User: A lone arginine stands among the acidic and hydrophobic residues of this site on TsaE, the tRNA threonylcarbamoyladenosine biosynthesis protein. How does a nanobody fit against it?

The target sequence: MGVQEQIVYIKNEHDTEEFGMKLASSLEPGDIVALIGDLGTGKTTLTKYIAKGLGVTENIDSPTFNIVKEHKSGIIPLFHFDVYRLSSGDELLDIGADEYFYSDGVCIIEWADIVADVVPEKAKVILIEYGEKQGERIYRCIF

The starting nanobody: QVQLQESGGGLVQPGGSLRLSCAASGTDSDLLNMGWYRQAPGKERELVASILLGKKKVYAESVEGRFTISRDNVKNTLYLQMNSLKPEDTAMYYCRDWSTSSWGQGTQVTVSS

The predicted pose of the binder on its target:
Amino acid sequence: MGVQEQIVYIKNEHDTEEFGMKLASSLEPGDIVALIGDLGTGKTTLTKYIAKGLGVTENIDSPTFNIVKEHKSGIIPLFHFDVYRLSSGDELLDIGADEYFYSDGVCIIEWADIVADVVPEKAKVILIEYGEKQGERIYRCIF
Amino acid sequence: QVQLQESGGGLVQPGGSLRLSCAASGTDSDLLNMGWYRQAPGKERELVASILLGKKKVYAESVEGRFTISRDNVKNTLYLQMNSLKPEDTAMYYCRDWSTSSWGQGTQVTVSS
């Protein structure tokens, strides 16, 4: 299996929804999605649409202060992480993150590079960058 | 801002080996999300190898088993070990830091008898 850099150009939130729904349809129990991007690039918005695709019914807000939030209303348990306030992967392991990573749920990790040392190698990585025009984004998907 | 400088290219015979280096300088270089690209004349730049989150290594099918990406955080350097080189590997090779969207200036690899 060779490297696949899939570049997805996002023009507006509808494109984010379409991408998020499509990604959700391919996720399996145990998958981890690592989101990397600067503040305001739309990591939580993408998470919202992935969650929608998994059938999650509750509102999705970034758990910046709680670190992890569990969503069990969908077809697969969703564990939504925001590690922005952490200093290292050790702090994430202290809250038991390895149990989430190796569960039958799906993990979505915002700011995953902060805790890169503990993110499993199997994680699917999406790098989110600003595009040329206001509101545009570029997703670099390296699975 | 990260500055990237590639080196280690050159002329080599088919079946030979080269080791490319990409030295990173700057205040925020951590080499977590890095890639090697190549561009042959008249062709699109293509991803050859990547290292993500400092550990996940992915290779283009055409180089898998022959090329190895690695990093040395003490020397702040990304490497591409290229073995069993073929004429079709001839290209300008670039490193990229995805975290800062930075590119190096490139190093030429030419595989010719």

Model: The binder's CDR3 lies by that arginine, the target's R140, while CDR2 reaches across strand residues such as I36, V125 and I142 to a helix bearing D113 and A116. Numbering is sequential along each chain, not an antibody scheme. All structures and binding effects here are inferred by computation, not observed.

User: What does T to S at position 100, in CDR3, do?

Model: Predicted binding is essentially unchanged. Neither side chain makes lasting contact with the target, so the missing methyl group seems to matter little. The starting design remains the parent sequence, the best so far.

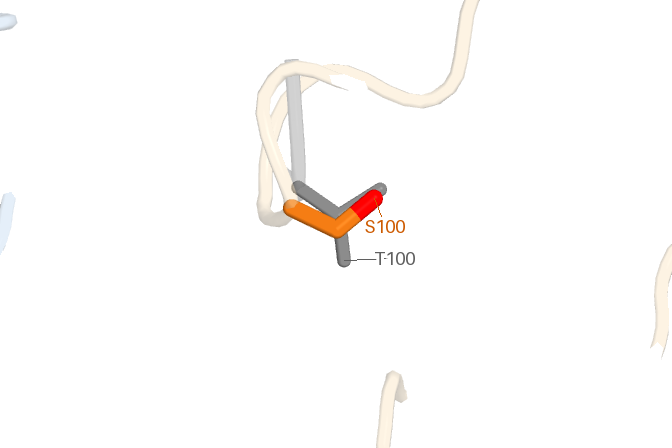
T to S at position 100, with no target residue near enough to draw; close-ups show old side chains in gray, new ones in orange and target residues in blue. Throughout, dashed lines are the polar contacts of just the one model drawn; the description keeps to bonds found in a majority of the models.

User: And L to Y at position 53 with Y to R at position 59, both in CDR2?

Model: This mutant ranks far lower and is dropped. In the parent sequence, L53 nestles among the target's I36, D113, A116 and V119, and Y59 forms a backbone hydrogen bond with target V3. The mutant cannot be placed reliably. Tyrosine may be too bulky at 53, but either replacement could be responsible.

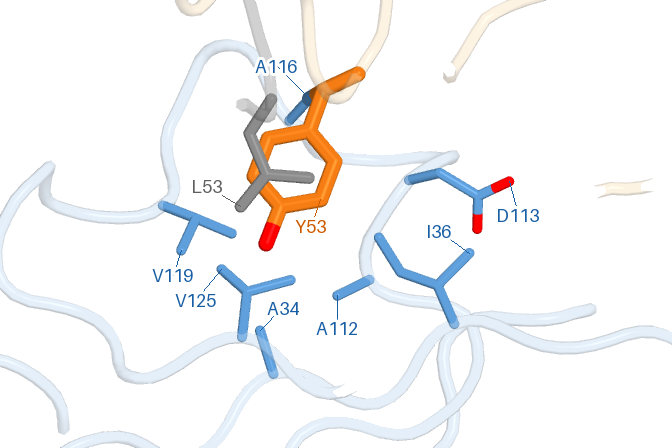
L to Y at position 53, with target residues including I36, D113, A116 and V119.

User: What about K to I at position 55, in CDR2?

Model: It is predicted to diminish binding greatly. K55 hydrogen bonds to the target backbone at A116, D117 and V119 and rests against E121. Isoleucine has no amino group to offer backbone oxygens, which may explain why no dependable complex emerges. Lysine stays.

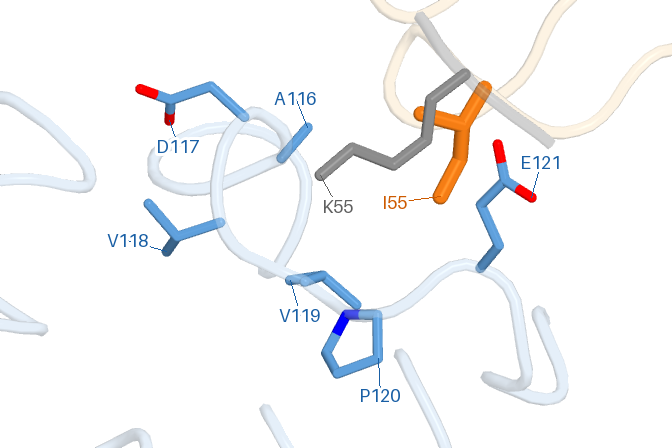
K to I at position 55, with the target stretch from A116 to E121.

User: How about V to T at position 58, in CDR2, with S to L at position 99, in CDR3?

Model: Predicted binding is improved, and this becomes the parent sequence. V58 touches only target V3, whereas T58 also meets Q4, E5 and I142. S99 has no stable partner, but L99 reaches target I36, G37 and L127, plausibly burying more hydrophobic surface. The binder's S50 also gains a hydrogen bond to target E5, while its L47 loses touch with that residue. Neither replacement can take the credit alone.

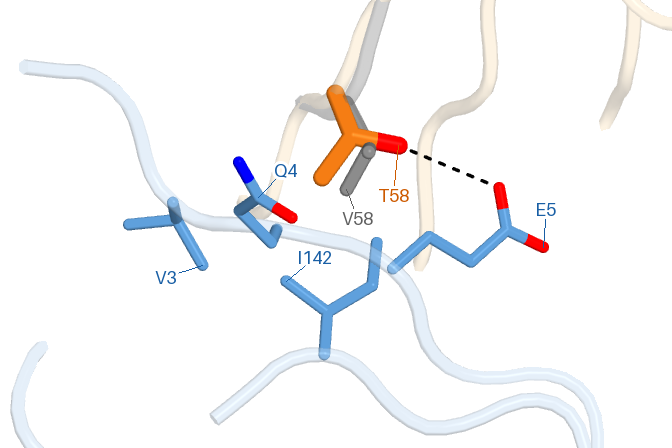
V to T at position 58, with target V3, Q4, E5 and I142, the old binder overlaid on the new pose.

User: What happens with L to D at position 52, in CDR2?

Model: The mutant is expected to be a much weaker binder. L52 covers the target's V125, L127 and I142, and with aspartate the binding arrangement becomes uncertain. Burying a charge against that greasy surface is probably costly. Leucine is retained.

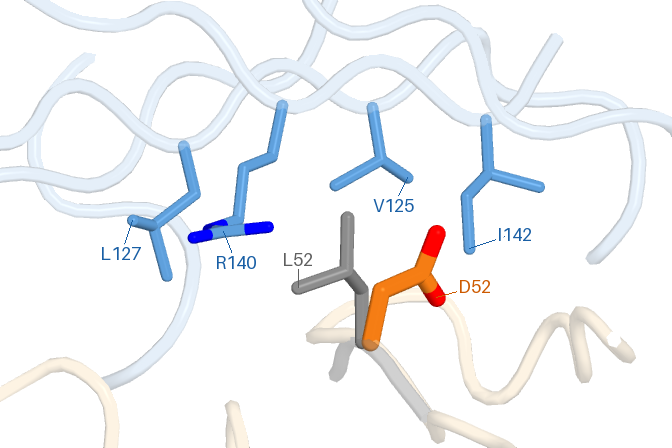
L to D at position 52, overlaid on the earlier pose, with target V125, L127, R140 and I142.

User: And L to G at position 53?

Model: It ranks far lower and is discarded. L53 now fills a hollow lined by target I36, A112, D113, A116, V119 and V125, but glycine only grazes D113 and A116. The binder shifts, its N33 leaving target I36 and L127 for a hydrogen bond with D113. The leucine appears to anchor the pose.

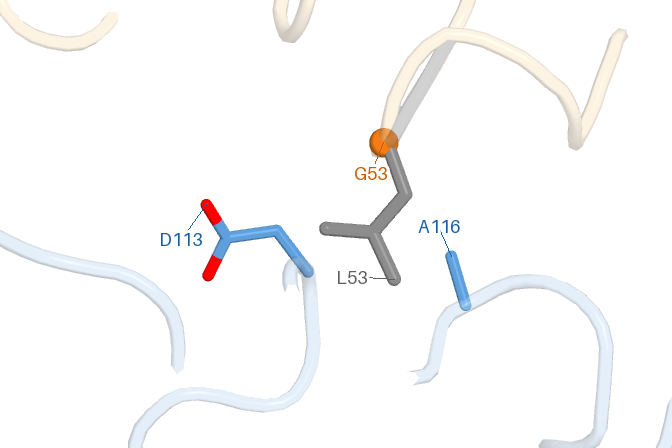
L to G at position 53, with target D113 and A116, the old binder overlaid on the new pose.

User: What of L to I at position 52 with L to M at position 53?

Model: Predicted binding is reduced, so both leucines stay. I52 holds target I142 but loses V125 and L127, and M53 keeps most of the hollow but misses V125. Both are still hydrophobic, which suggests shape matters too, though their effects cannot be separated.

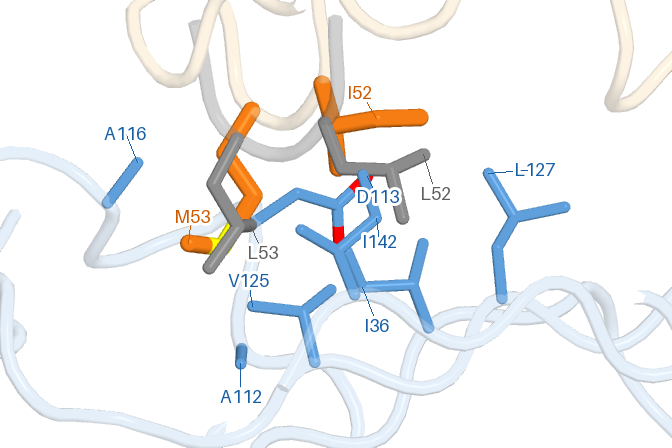
L to I at position 52 and L to M at position 53, with target residues including I36, V125, L127 and I142.

User: How does S to N at position 50, in CDR2, fare?

Model: It is predicted to diminish binding sharply, and serine stays. S50 hydrogen bonds to target E5, while the mutant has no trustworthy placement. Asparagine can donate hydrogen bonds too, but its larger amide may not fit the same geometry.

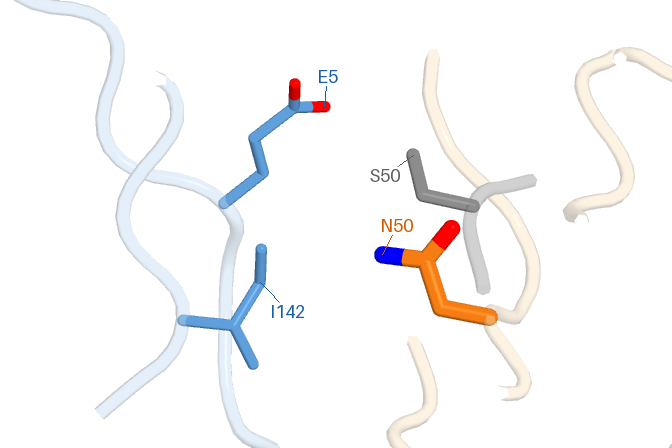
S to N at position 50, with target E5 and I142.

User: And W to H at position 98, in CDR3?

Model: This replacement is predicted to boost binding and is carried forward. W98 lies against target L127, E129 and R140. Histidine gives up E129, keeps the others and adds a hydrogen bond to R140, which the binder's L52 now touches too. A smaller ring whose nitrogen can accept a hydrogen bond may suit the arginine better.

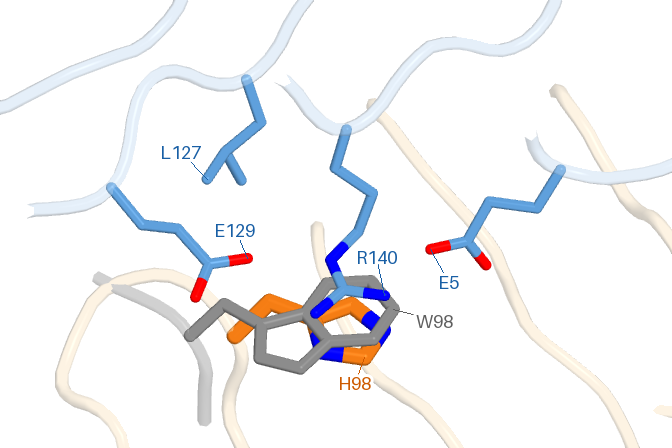
W to H at position 98, with target E5, L127, E129 and R140.

User: What does R to L at position 96, in CDR3, do?

Model: The mutant ranks far lower, so arginine remains. R96 sits near the like charge of target R140, but also forms a salt bridge with target E129. Leucine loses the bridge and merely brushes R140, and the binder's S50 loses its bond to target E5. The bridge seems to outweigh any repulsion.

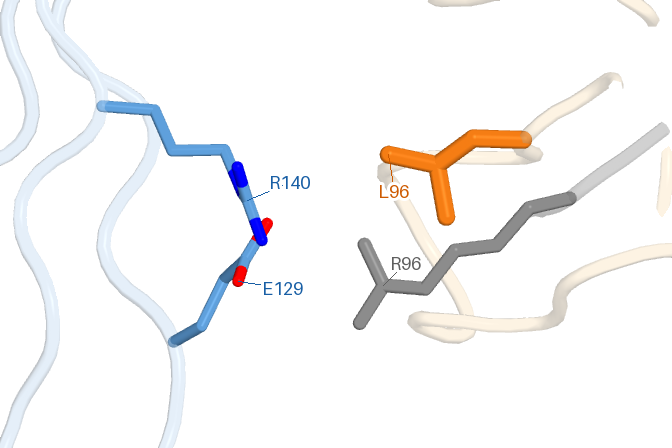
R to L at position 96, with target E129 and R140.

User: And Y to F at position 59?

Model: Predicted binding is about the same, and the parent sequence stands. Y59 by now only skims target Q4, and F59 only skims V3, so the hydroxyl appears dispensable.

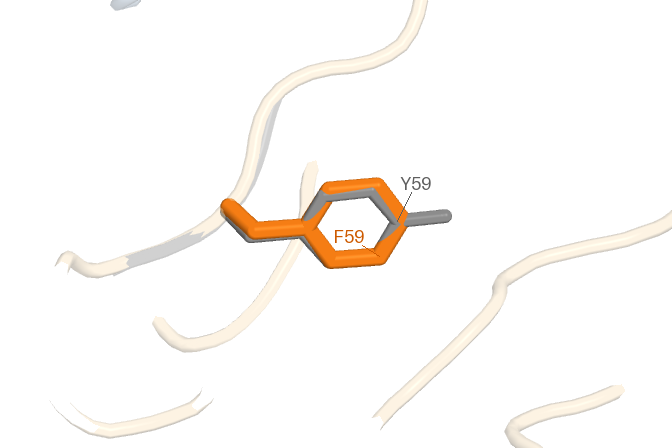
Y to F at position 59, with no target residue near enough to draw.

User: What about L to P at position 32, in CDR1?

Model: A much weaker binder is expected, and leucine is kept. L32 leans on the target helix at D113 and A116, whereas proline scarcely reaches D113. The binder's H98 also loses target L127. Proline's shorter reach and rigid backbone could both contribute.

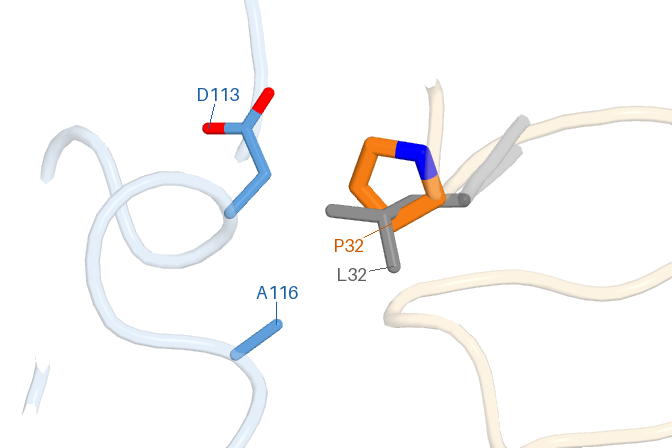
L to P at position 32, with target D113 and A116.

User: How about L to Q at position 53?

Model: Predicted binding is greatly reduced, leaving the parent sequence in place. L53 occupies the largely hydrophobic hollow around target I36, A116, V119 and V125, and with glutamine no reliable arrangement is found. A polar amide probably lacks partners there.

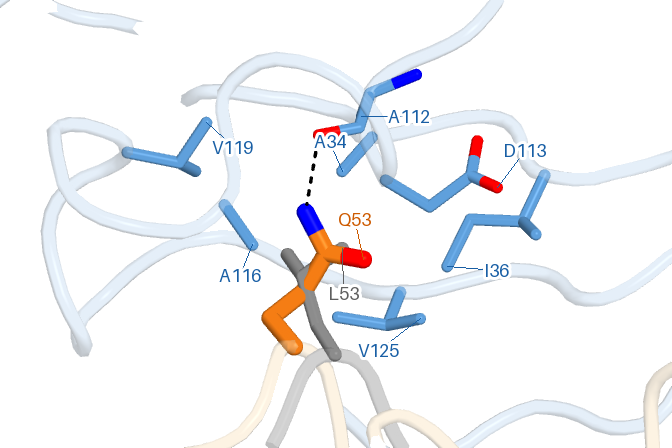
L to Q at position 53, with target residues including I36, A116, V119 and V125.

User: And T to F at position 58 with H to D at position 98?

Model: The pair ranks lower and is not kept. F58 retains target E5 but loses V3, Q4 and I142. D98 forms a salt bridge with target R140 but lets go of L127. The new charge pairing may not repay the lost packing, although neither replacement is tested alone.

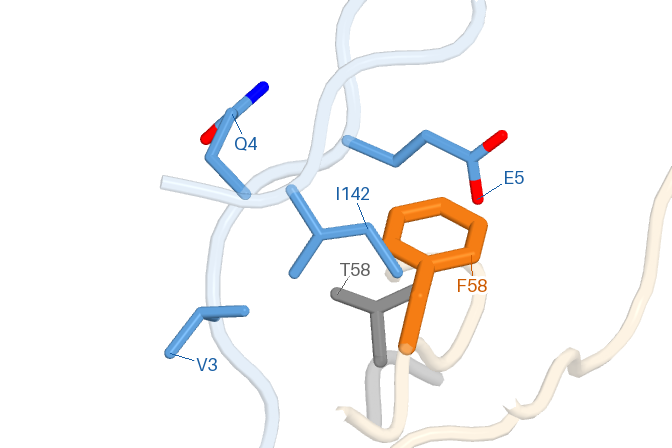
T to F at position 58, with target V3, Q4, E5 and I142.

User: What happens with L to T at position 99?

Model: It is predicted to diminish binding, so leucine stays. In the current parent sequence L99 rests on target G37, while threonine has only glancing contact with L127. The shorter, more polar side chain likely covers this surface less well.

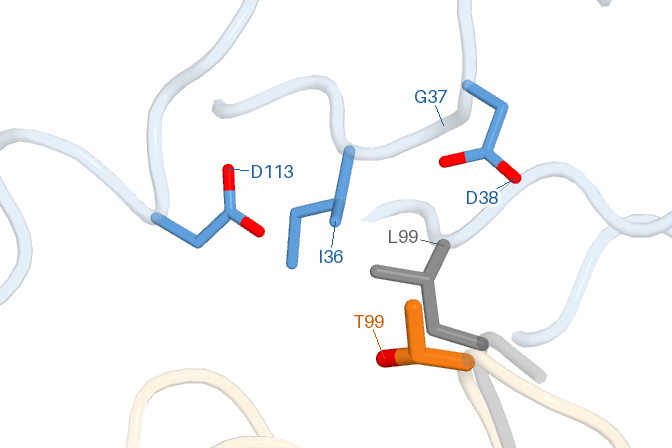
L to T at position 99, with target I36, G37, D38 and D113.

User: And S to G at position 50 with L to V at position 52?

Model: This mutant ranks far lower and is set aside. Glycine loses the hydrogen bond to target E5, and valine keeps target V125 and I142 but falls short of L127 and R140. Either loss could drive the result.

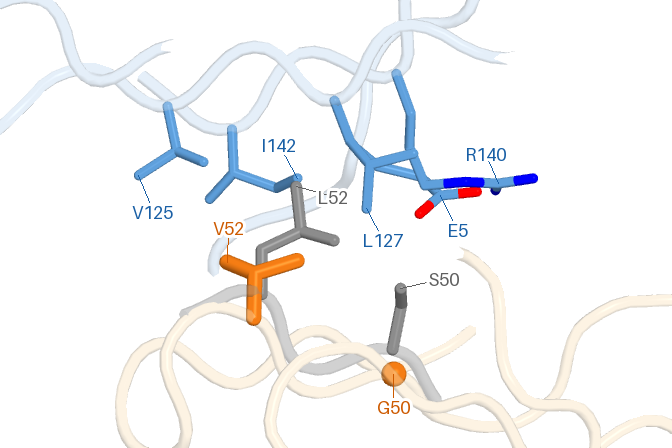
S to G at position 50 and L to V at position 52, with target E5, V125, L127, R140 and I142.

User: What does S to P at position 101, in CDR3, do?

Model: Predicted binding is reduced, and the parent sequence is retained. S101 just brushes target E129, proline has no lasting contact, and the binder's L32 loses target D113. These small changes hardly explain the result, though proline may constrain the loop.

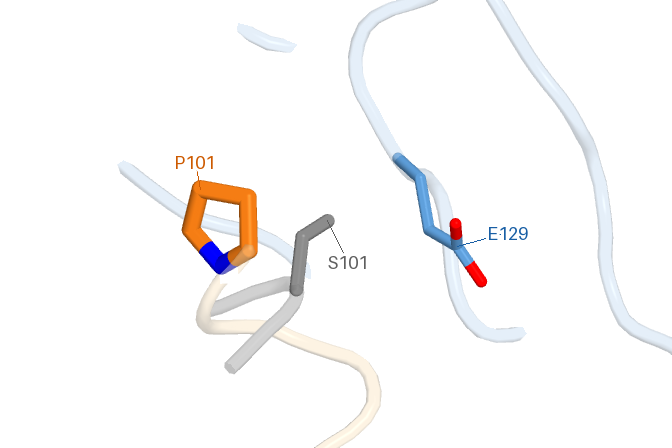
S to P at position 101, with target E129.

User: And S to Q at position 101?

Model: The mutant is expected to be a stronger binder and becomes the parent sequence. Where serine hardly reaches target E129, glutamine lies along it and hydrogen bonds to the backbone of target Y130. Its length and amide tip plausibly extend the interface.

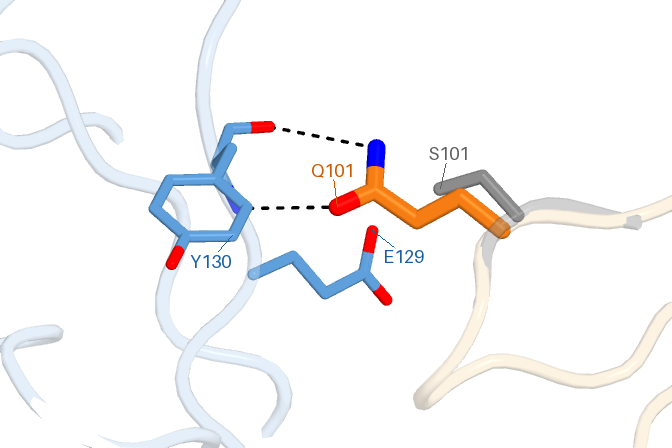
S to Q at position 101, with target E129 and Y130.

User: Which design is best overall?

Model: That one, carrying T58, H98, L99 and Q101. It ranks far higher than the start, and its interface is modelled with confidence.

Its sequence: QVQLQESGGGLVQPGGSLRLSCAASGTDSDLLNMGWYRQAPGKERELVASILLGKKKTYAESVEGRFTISRDNVKNTLYLQMNSLKPEDTAMYYCRDHLTQSWGQGTQVTVSS

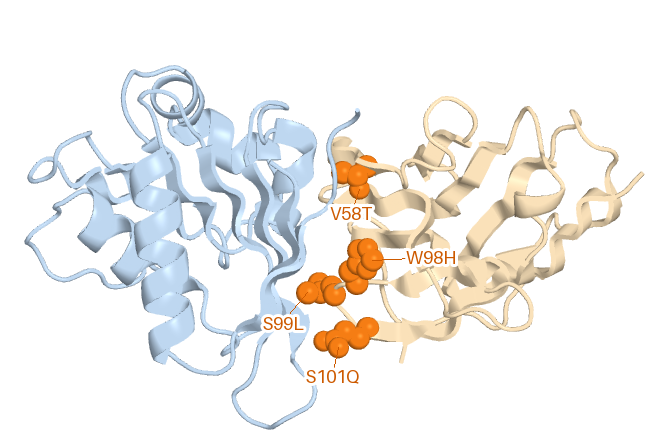
The final complex, with the target in pale blue, the binder in pale orange and side chains that differ from the start as orange spheres.

User: So what does this target want from a binder?

Model: The predictions favor a hydrophobic center, with binder L53 in the hollow between target I36 and the helix, and L52 over target V125, L127 and I142. Leucines at binder positions 32 and 99 add cover on the helix and at target G37.

Around that center, they favor polar side chains with the right reach: S50 for target E5, K55 for the backbone at A116 and V119, R96 for E129, and Q101 for the Y130 backbone. They prefer histidine to tryptophan at 98, beside target R140, though its hydrogen bond is not evident in the final model. T58 fits the target's N-terminal residues, but its own contribution is not isolated. Positions 59 and 100 tolerate conservative replacements.

The predictions argue against charged, polar or undersized residues in the hydrophobic center, hydrophobic replacements for K55 or R96, asparagine at 50, and proline at 32 or 101.